# Edits to a nanobody against an archaeal acylphosphatase

Target, acylphosphatase from Archaea: MQIRAIAIVHGKVQGVGFRAATRALALDLGVKGYVENLSDGTVRVVAEAEEDIMENFLKCIEARELFGKNIVSKMDVTRENATGEFNDFSILR

Starting nanobody (both chains numbered sequentially, without an antibody numbering scheme): QVQLVESGGGLVQPGGSLRLSCAASRSISSITTAGWYRQAPGKERESVASHIGRSYKYYADSVKGRFTISRDNAKNTVYLQMNSLKPEDTAVYYCTTFDLRRGAFSWGQGTQVTVSS

Predicted structure:
């Protein structure tokens, strides 16, 4: 079953390559959606994928193993039904 | 779960090169993230390089321009090419990858690299 996740990612997550890494991971896993910096210093990830793929995706972007340090301090995730509106994975800003 | 075996470590003089290999027990084309960490005596384990998805690579500042991470999906192997080695690079080097079946990272047992004149 396809789901949508909206994650607000907190930490030292802007200006460190997080959005580019998130897009690279999404493309490799077949996750659709986008990632963007927010003005409050957080990053928003909106993703759609099958549930098992989504859970692996979210674990990877939060994991310290990607950058060898804990740049993500927390993620606030809301899950809902997918709309099917995305055909790629984009960096918005 | 995926099994990882590192090899290619050894003793090398400063300025020398080594190529580390990490063999995975199953196809790494289904493994989206791989990385190399190192730990020197008395220090915490630190990230050296990561390969995220097909296109994104991360390098620690201390190794940029000297080390290159790559992978060969046909051989289920992740590599770390280490050039211009320095005594500060002396450590046990560990490979890690995200195991999609477990939903977690798996680790190898490490290979020793010693840079000494």
């Amino acid at each position: 079953m396809q789901i949508r996740a909206i994650a607000i990612v907190h930490g030292k997550v802007q200006g460190v390559g997080f959005r580019a890494a998130t897009r690279a991971l999404a493309l490799d896993l077949g996750v659709k959606g986008y990632v963007e910096n927010l003005s409050d210093g957080t990053v928003r990830v909106v993703a759609e994928a099958e549930e098992d793929i989504m859970e692996n995706f979210l674990k990877c972007i939060e994991a310290r193993e990607l950058f060898g340090k804990n740049i993500v301090s927390k993620m606030d995730v809301t899950r809902e039904n997918a709309t099917g509106e995305f055909n790629d994975f984009s960096i918005l800003r | 779960q995926v099994q990882l075996v590192e090899s290619g470590g050894g003793l090398v003089q400063p300025g020398g090169s080594l190529r580390l290999s990490c063999a995975a027990s199953r196809s790494i084309s289904s493994i989206t993230t791989a990385g190399w960490y190192r730990q020197a005596p008395g220090k915490e384990r630190e990230s050296v390089a990561s390969h995220i998805g097909r296109s994104y690579k991360y390098y620690a500042d201390s190794v940029k321009g000297r080390f290159t991470i790559s992978r060969d999906n046909a051989k289920n192997t992740v590599y770390l090419q280490m050039n211009s080695l320095k005594p500060e690079d002396t450590a046990v080097y560990y490979c890690t990858t995200f195991d999609l079946r477990r939903g977690a990272f798996s680790w190898g047992q490490g290979t020793q690299v010693t840079v000494s004149s």

All structures and binding outcomes described here were computed, and none was measured.

Round 1. Predicted binding with L100E worsened sharply relative to the starting design. In the binder's CDR3, L100 had rested against target N56 and hydrogen-bonded to it through its own backbone. The variant could not be placed reliably on the target. Glutamate probably suited this site poorly because partly burying a charge is costly. The starting design remained the current lead.

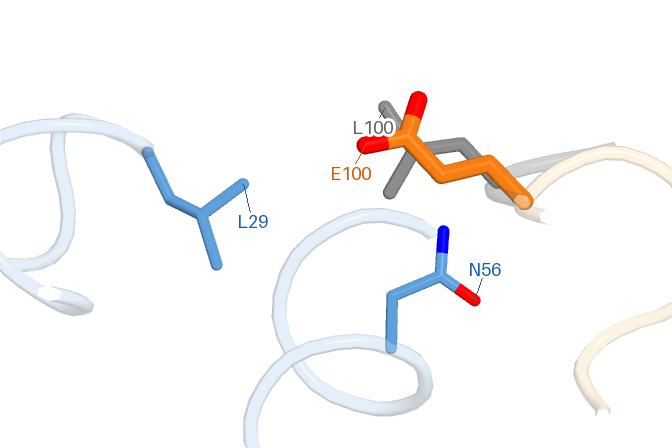
L100E beside target L29 and N56, with the old side chain in gray, the new one in orange and target residues in blue. Here and below, any dashes link polar atoms that lie close in one sampled model; the description keeps to bonds found in a majority of the models.

Round 2. For Y56D, the prediction was much weaker binding. The ring of binder Y56, in CDR2, had covered target G17, A20, A21 and F67, and no dependable complex emerged with aspartate. A short, charged side chain presumably could not cover this nonpolar patch. The edit was dropped.

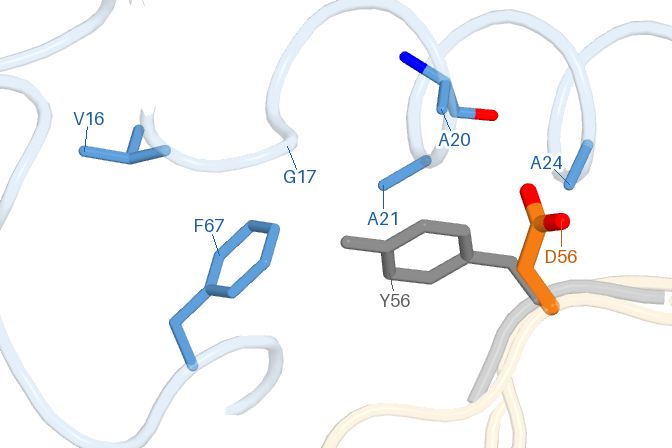
Y56D, laid onto the earlier design's pose, near target G17, A20, A21 and F67.

Round 3. Bearing Y58G, the binder was predicted to bind less strongly. Its CDR2 residue Y58 had leaned on target F67, whereas glycine made no lasting contact. Binder framework residue Y37 also lost its hydrogen bond to the backbone of target R64. New contacts of binder I52 with target A24 and binder L100 with target L29 apparently did not compensate, and Y58 was kept.

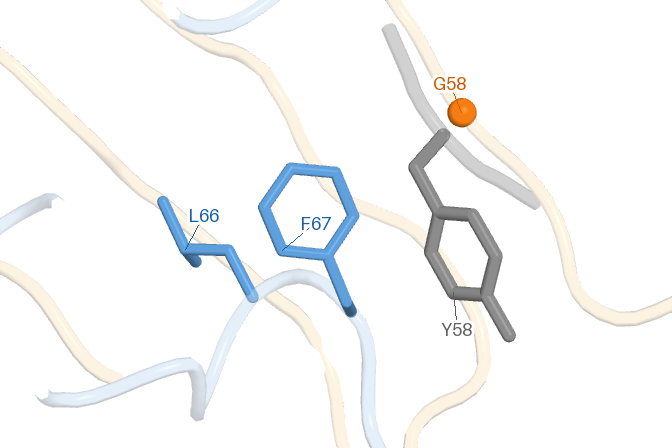
Y58G with target L66 and F67.

Round 4. Modeling suggested that T32Y/G53E greatly loosened binding. Binder T32, in CDR1, had contacted target D28 and L29 and hydrogen-bonded to D28, while binder G53, in CDR2, had only grazed target A24 and D28. The variant's placement was uncertain. Both edits added bulk against the same helix, and one brought a negative charge near D28, but their effects could not be separated. Neither was retained.

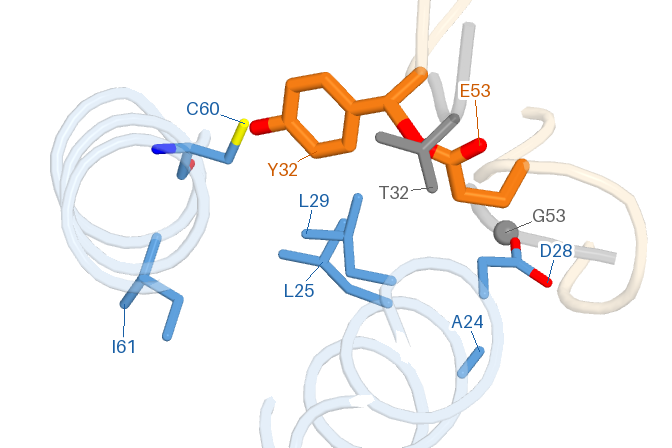
T32Y/G53E near target A24, L25, D28 and L29.

Round 5. Y58F was predicted to be inconsequential. Phenylalanine lay against target F67 as tyrosine had. Together with the glycine result, this suggested that the ring mattered and the hydroxyl was dispensable in this background. The current lead was unchanged.

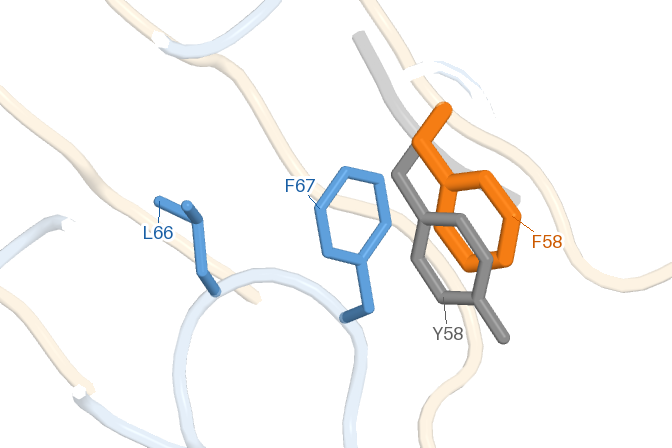
Y58F with target L66 and F67.

Round 6. With I52L/Y58L, the target was expected to be held far more weakly. In the binder's CDR2, I52 had sat against target A21 and L66, and Y58 against target F67. No reliable arrangement was found for the variant. Both positions stayed hydrophobic, so shape may have mattered, whether through altered branching at 52 or the missing ring at 58. Both edits were discarded.

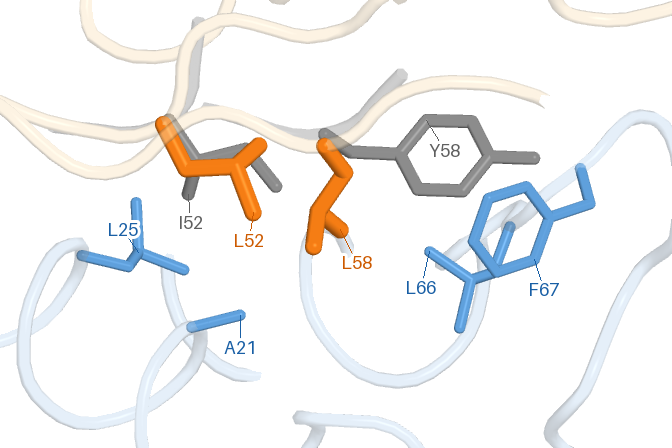
I52L/Y58L among target A21, L25, L66 and F67.

Round 7. Computed binding with T32P/Y56L improved. Binder P32 kept the contact with target L29 but gave up threonine's packing and hydrogen bond with D28. Binder L56 still covered target A20 and A21, and reached A24 instead of G17 and F67. The bond from binder Y37 to the target R64 backbone was lost. Leucine may have fitted the alanine-rich helix face better, and proline may have stiffened CDR1, but neither edit was tested alone. This variant became the current lead.

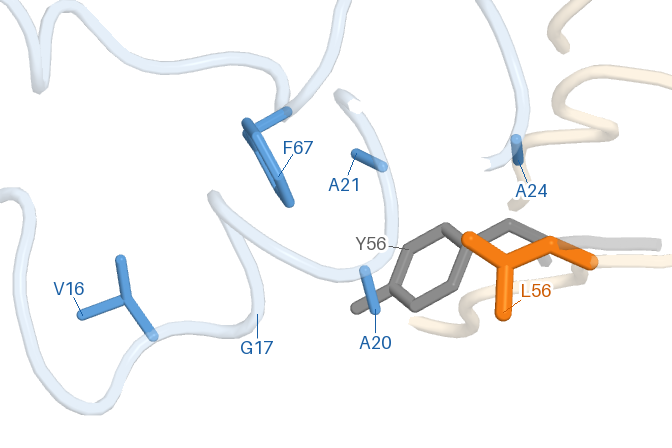
Y56L near target G17, A20, A21, A24 and F67.

Round 8. The forecast for I31V/P32V was much poorer binding than that of the current lead. In the binder's CDR1, I31 had brushed target D28, and V31 made no persistent contact. Binder V32 lay against target L25, where proline had met L29. These modest changes did not readily explain so large a loss, although the loop may have depended on proline's rigidity. Neither edit was kept.

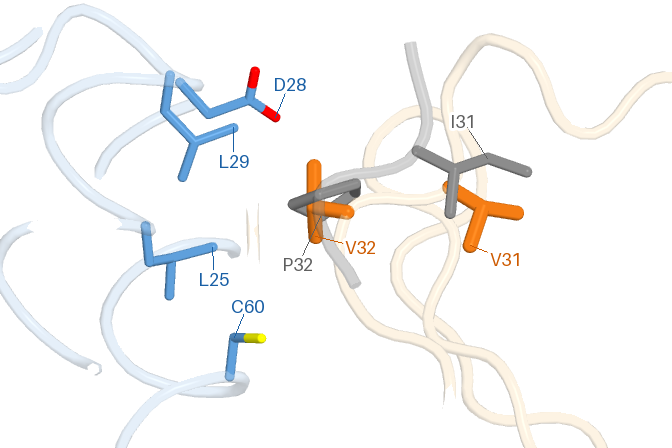
I31V/P32V near target L25, D28 and L29.

Round 9. Carrying L100V, the binder was predicted to bind less strongly. Valine preserved the backbone hydrogen bond to target N56 but lost the packing that leucine made in the current lead against target L29 and N56. Taken with the glutamate result, this suggested a need for both nonpolar character and reach. L100 stayed.

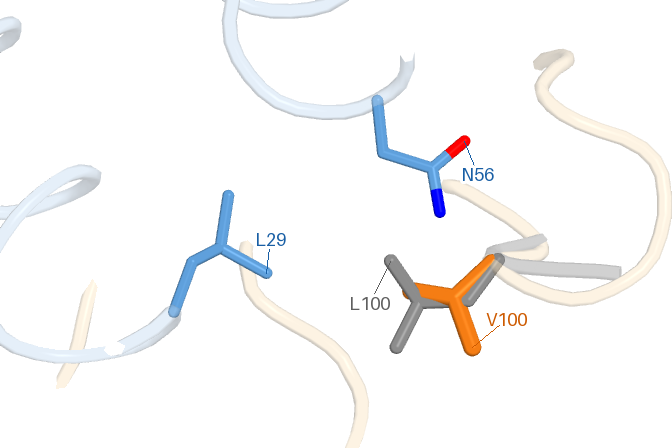
L100V with target L29 and N56.

Round 10. The models indicated that S50G/F105N loosened binding severely. Binder S50, in CDR2, had hydrogen-bonded to the backbone of target L66, and binder F105, in CDR3, had lain across the target's surface at A63 and E65. The variant lacked a trustworthy binding mode. Losing the large ring was a plausible cause, but glycine's effect was not isolated. The pair was rejected.

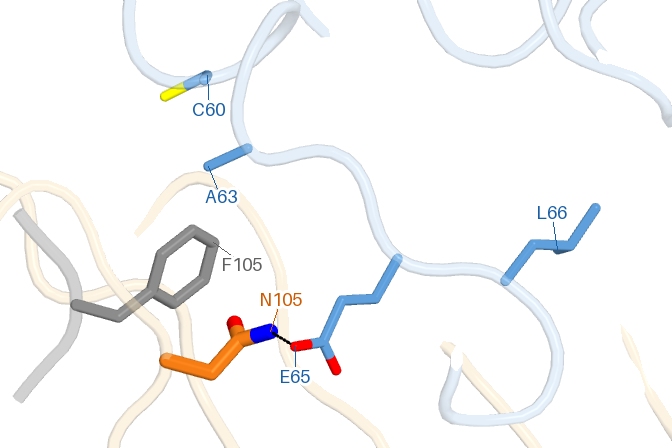
F105N near target C60, A63, E65 and L66.

Round 11. L56Y/L100P was predicted to be strongly detrimental. The restored binder Y56 contacted target A20, A21 and A24, just as leucine had. Binder P100 only skimmed target N56, losing the backbone hydrogen bond and the packing against target L29 and N56. Elsewhere, binder P32 gained target L25, and binder I52 exchanged target L25 for F67. The contacts pointed toward proline, which has no backbone NH and little reach, but the reversion could also have contributed. The current lead stood.

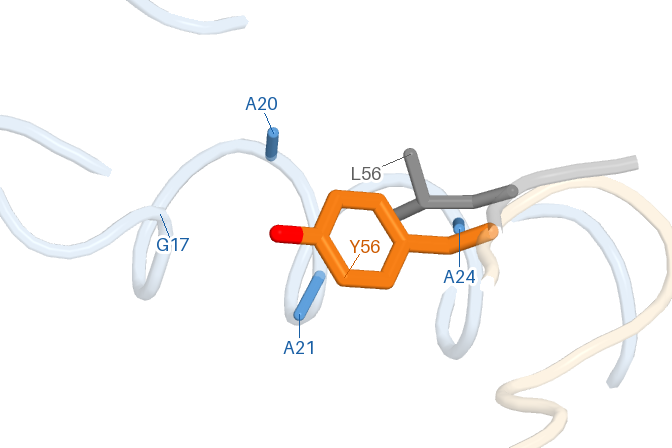
L56Y with target G17, A20, A21 and A24.

Round 12. With S50M, the target was expected to be held more tightly. Binder S50 had hydrogen-bonded to the target L66 backbone, whereas methionine made only glancing contact with target E65 and L66. The contacts did not explain the gain, though they implied that serine's bond was not essential. S50M joined T32P/Y56L in the current lead.

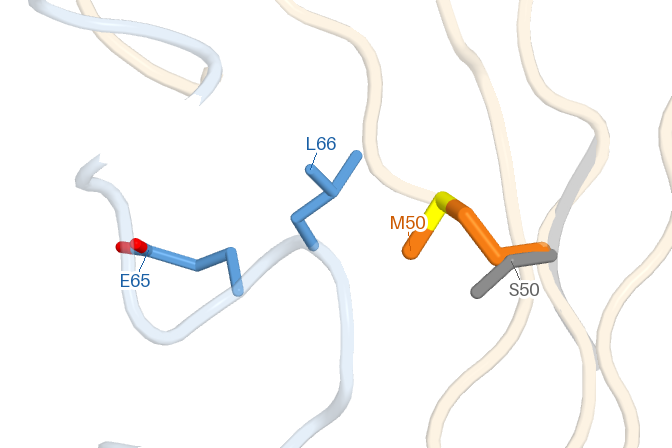
S50M beside target E65 and L66.

Round 13. Modeled binding with G53R worsened greatly. Binder G53 had lain just within reach of target A24 and D28. Arginine might in principle have paired with D28, yet no credible complex was obtained. Since the variant containing G53E had also fared badly, lack of room or a backbone shape requiring glycine seemed likelier than a charge effect. G53 was retained.

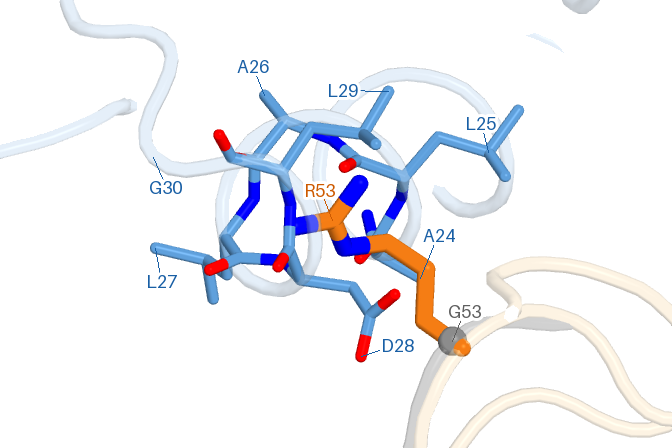
G53R, laid onto the earlier design's pose, near target A24, L25, D28 and L29.

Round 14. For G103E, the prediction was far weaker binding. Binder G103, in CDR3, had made only faint contact with target N56 and K59. Despite the nearby positive charge of K59, the glutamate variant could not be positioned with confidence. The loop may have needed glycine's small size or backbone freedom. The edit was dropped.

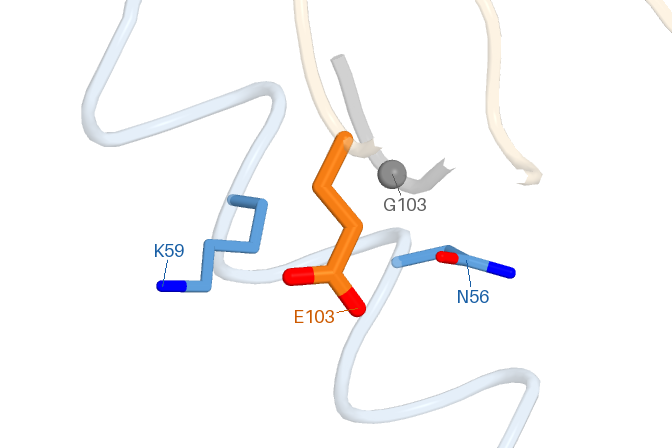
G103E beside target N56 and K59.

Round 15. Bearing F105I, the binder was predicted to bind much less strongly. In the current lead, F105 spanned target C60, A63 and E65, and with isoleucine the binding mode became uncertain. As with the earlier variant containing asparagine here, the result was consistent with a need for a broad, flat ring, and hydrophobicity alone appeared insufficient. F105 was kept.

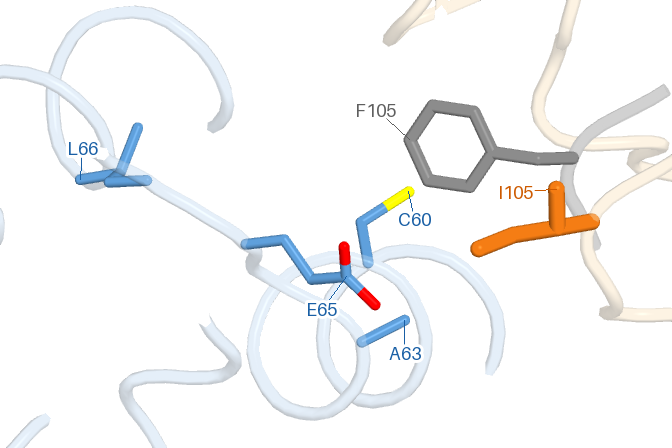
F105I among target C60, A63, E65 and L66.

Round 16. The modeled complex suggested that T33V tightened binding. Binder T33, in CDR1, had contacted target L25 and L66, while valine contacted L66 alone. The gain therefore did not reflect added contacts. Exchanging a hydroxyl for a methyl group probably suited these leucine surroundings, with little change in shape. The edit was adopted.

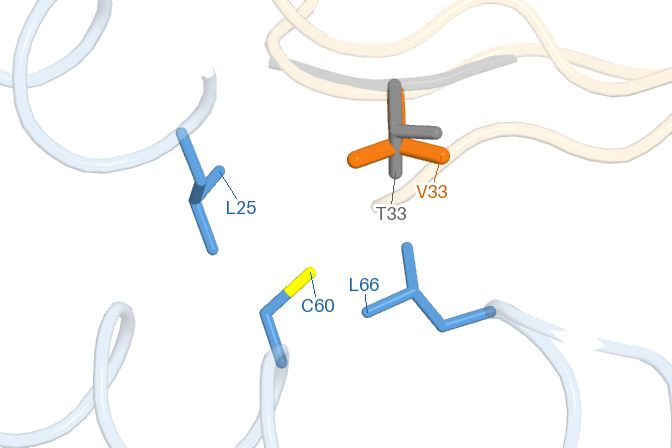
T33V near target L25, C60 and L66.

The best design overall carried T32P/T33V/S50M/Y56L. It was predicted to bind far better than the starting nanobody, with a confidently modeled interface.

Final nanobody: QVQLVESGGGLVQPGGSLRLSCAASRSISSIPVAGWYRQAPGKERESVAMHIGRSLKYYADSVKGRFTISRDNAKNTVYLQMNSLKPEDTAVYYCTTFDLRRGAFSWGQGTQVTVSS

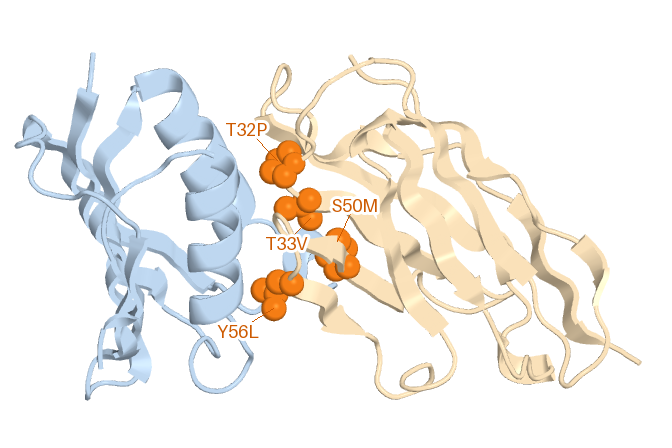
The whole final complex, with the target in pale blue, the binder in pale orange and side chains differing from the start as orange spheres.

The predictions favored compact nonpolar side chains against the target helix spanning A20 to L29 and the neighboring L66. In the final model, binder P32 met target L25 and L29, V33 met L66, I52 met A21 and L66, and L56 covered A20, A21 and A24. Methionine was preferred to serine at binder position 50, for reasons that remained unclear.

The predictions also favored rings at binder positions 58 and 105, against target F67 and target C60, A63 and E65, respectively. Phenylalanine served at 58 in the starting background, although Y58 hydrogen-bonded to the target G17 backbone in the final model. Binder position 100 did best with leucine, which reached target L29 and N56 while keeping its backbone hydrogen bond. Three unedited binder residues completed the interface: F98 lay against target N56, K59 and C60, Y37 hydrogen-bonded to the backbone of target E65 and G68, and W107 rested on target E65.

The models disfavored charges at binder positions 56 and 100, shortening L100, removing the ring at 58 or 105, and replacing G53 or G103 with long charged side chains, even beside an opposite charge on the target. Overall, they favored nonpolar side chains of matching shape over preserving every hydrogen bond.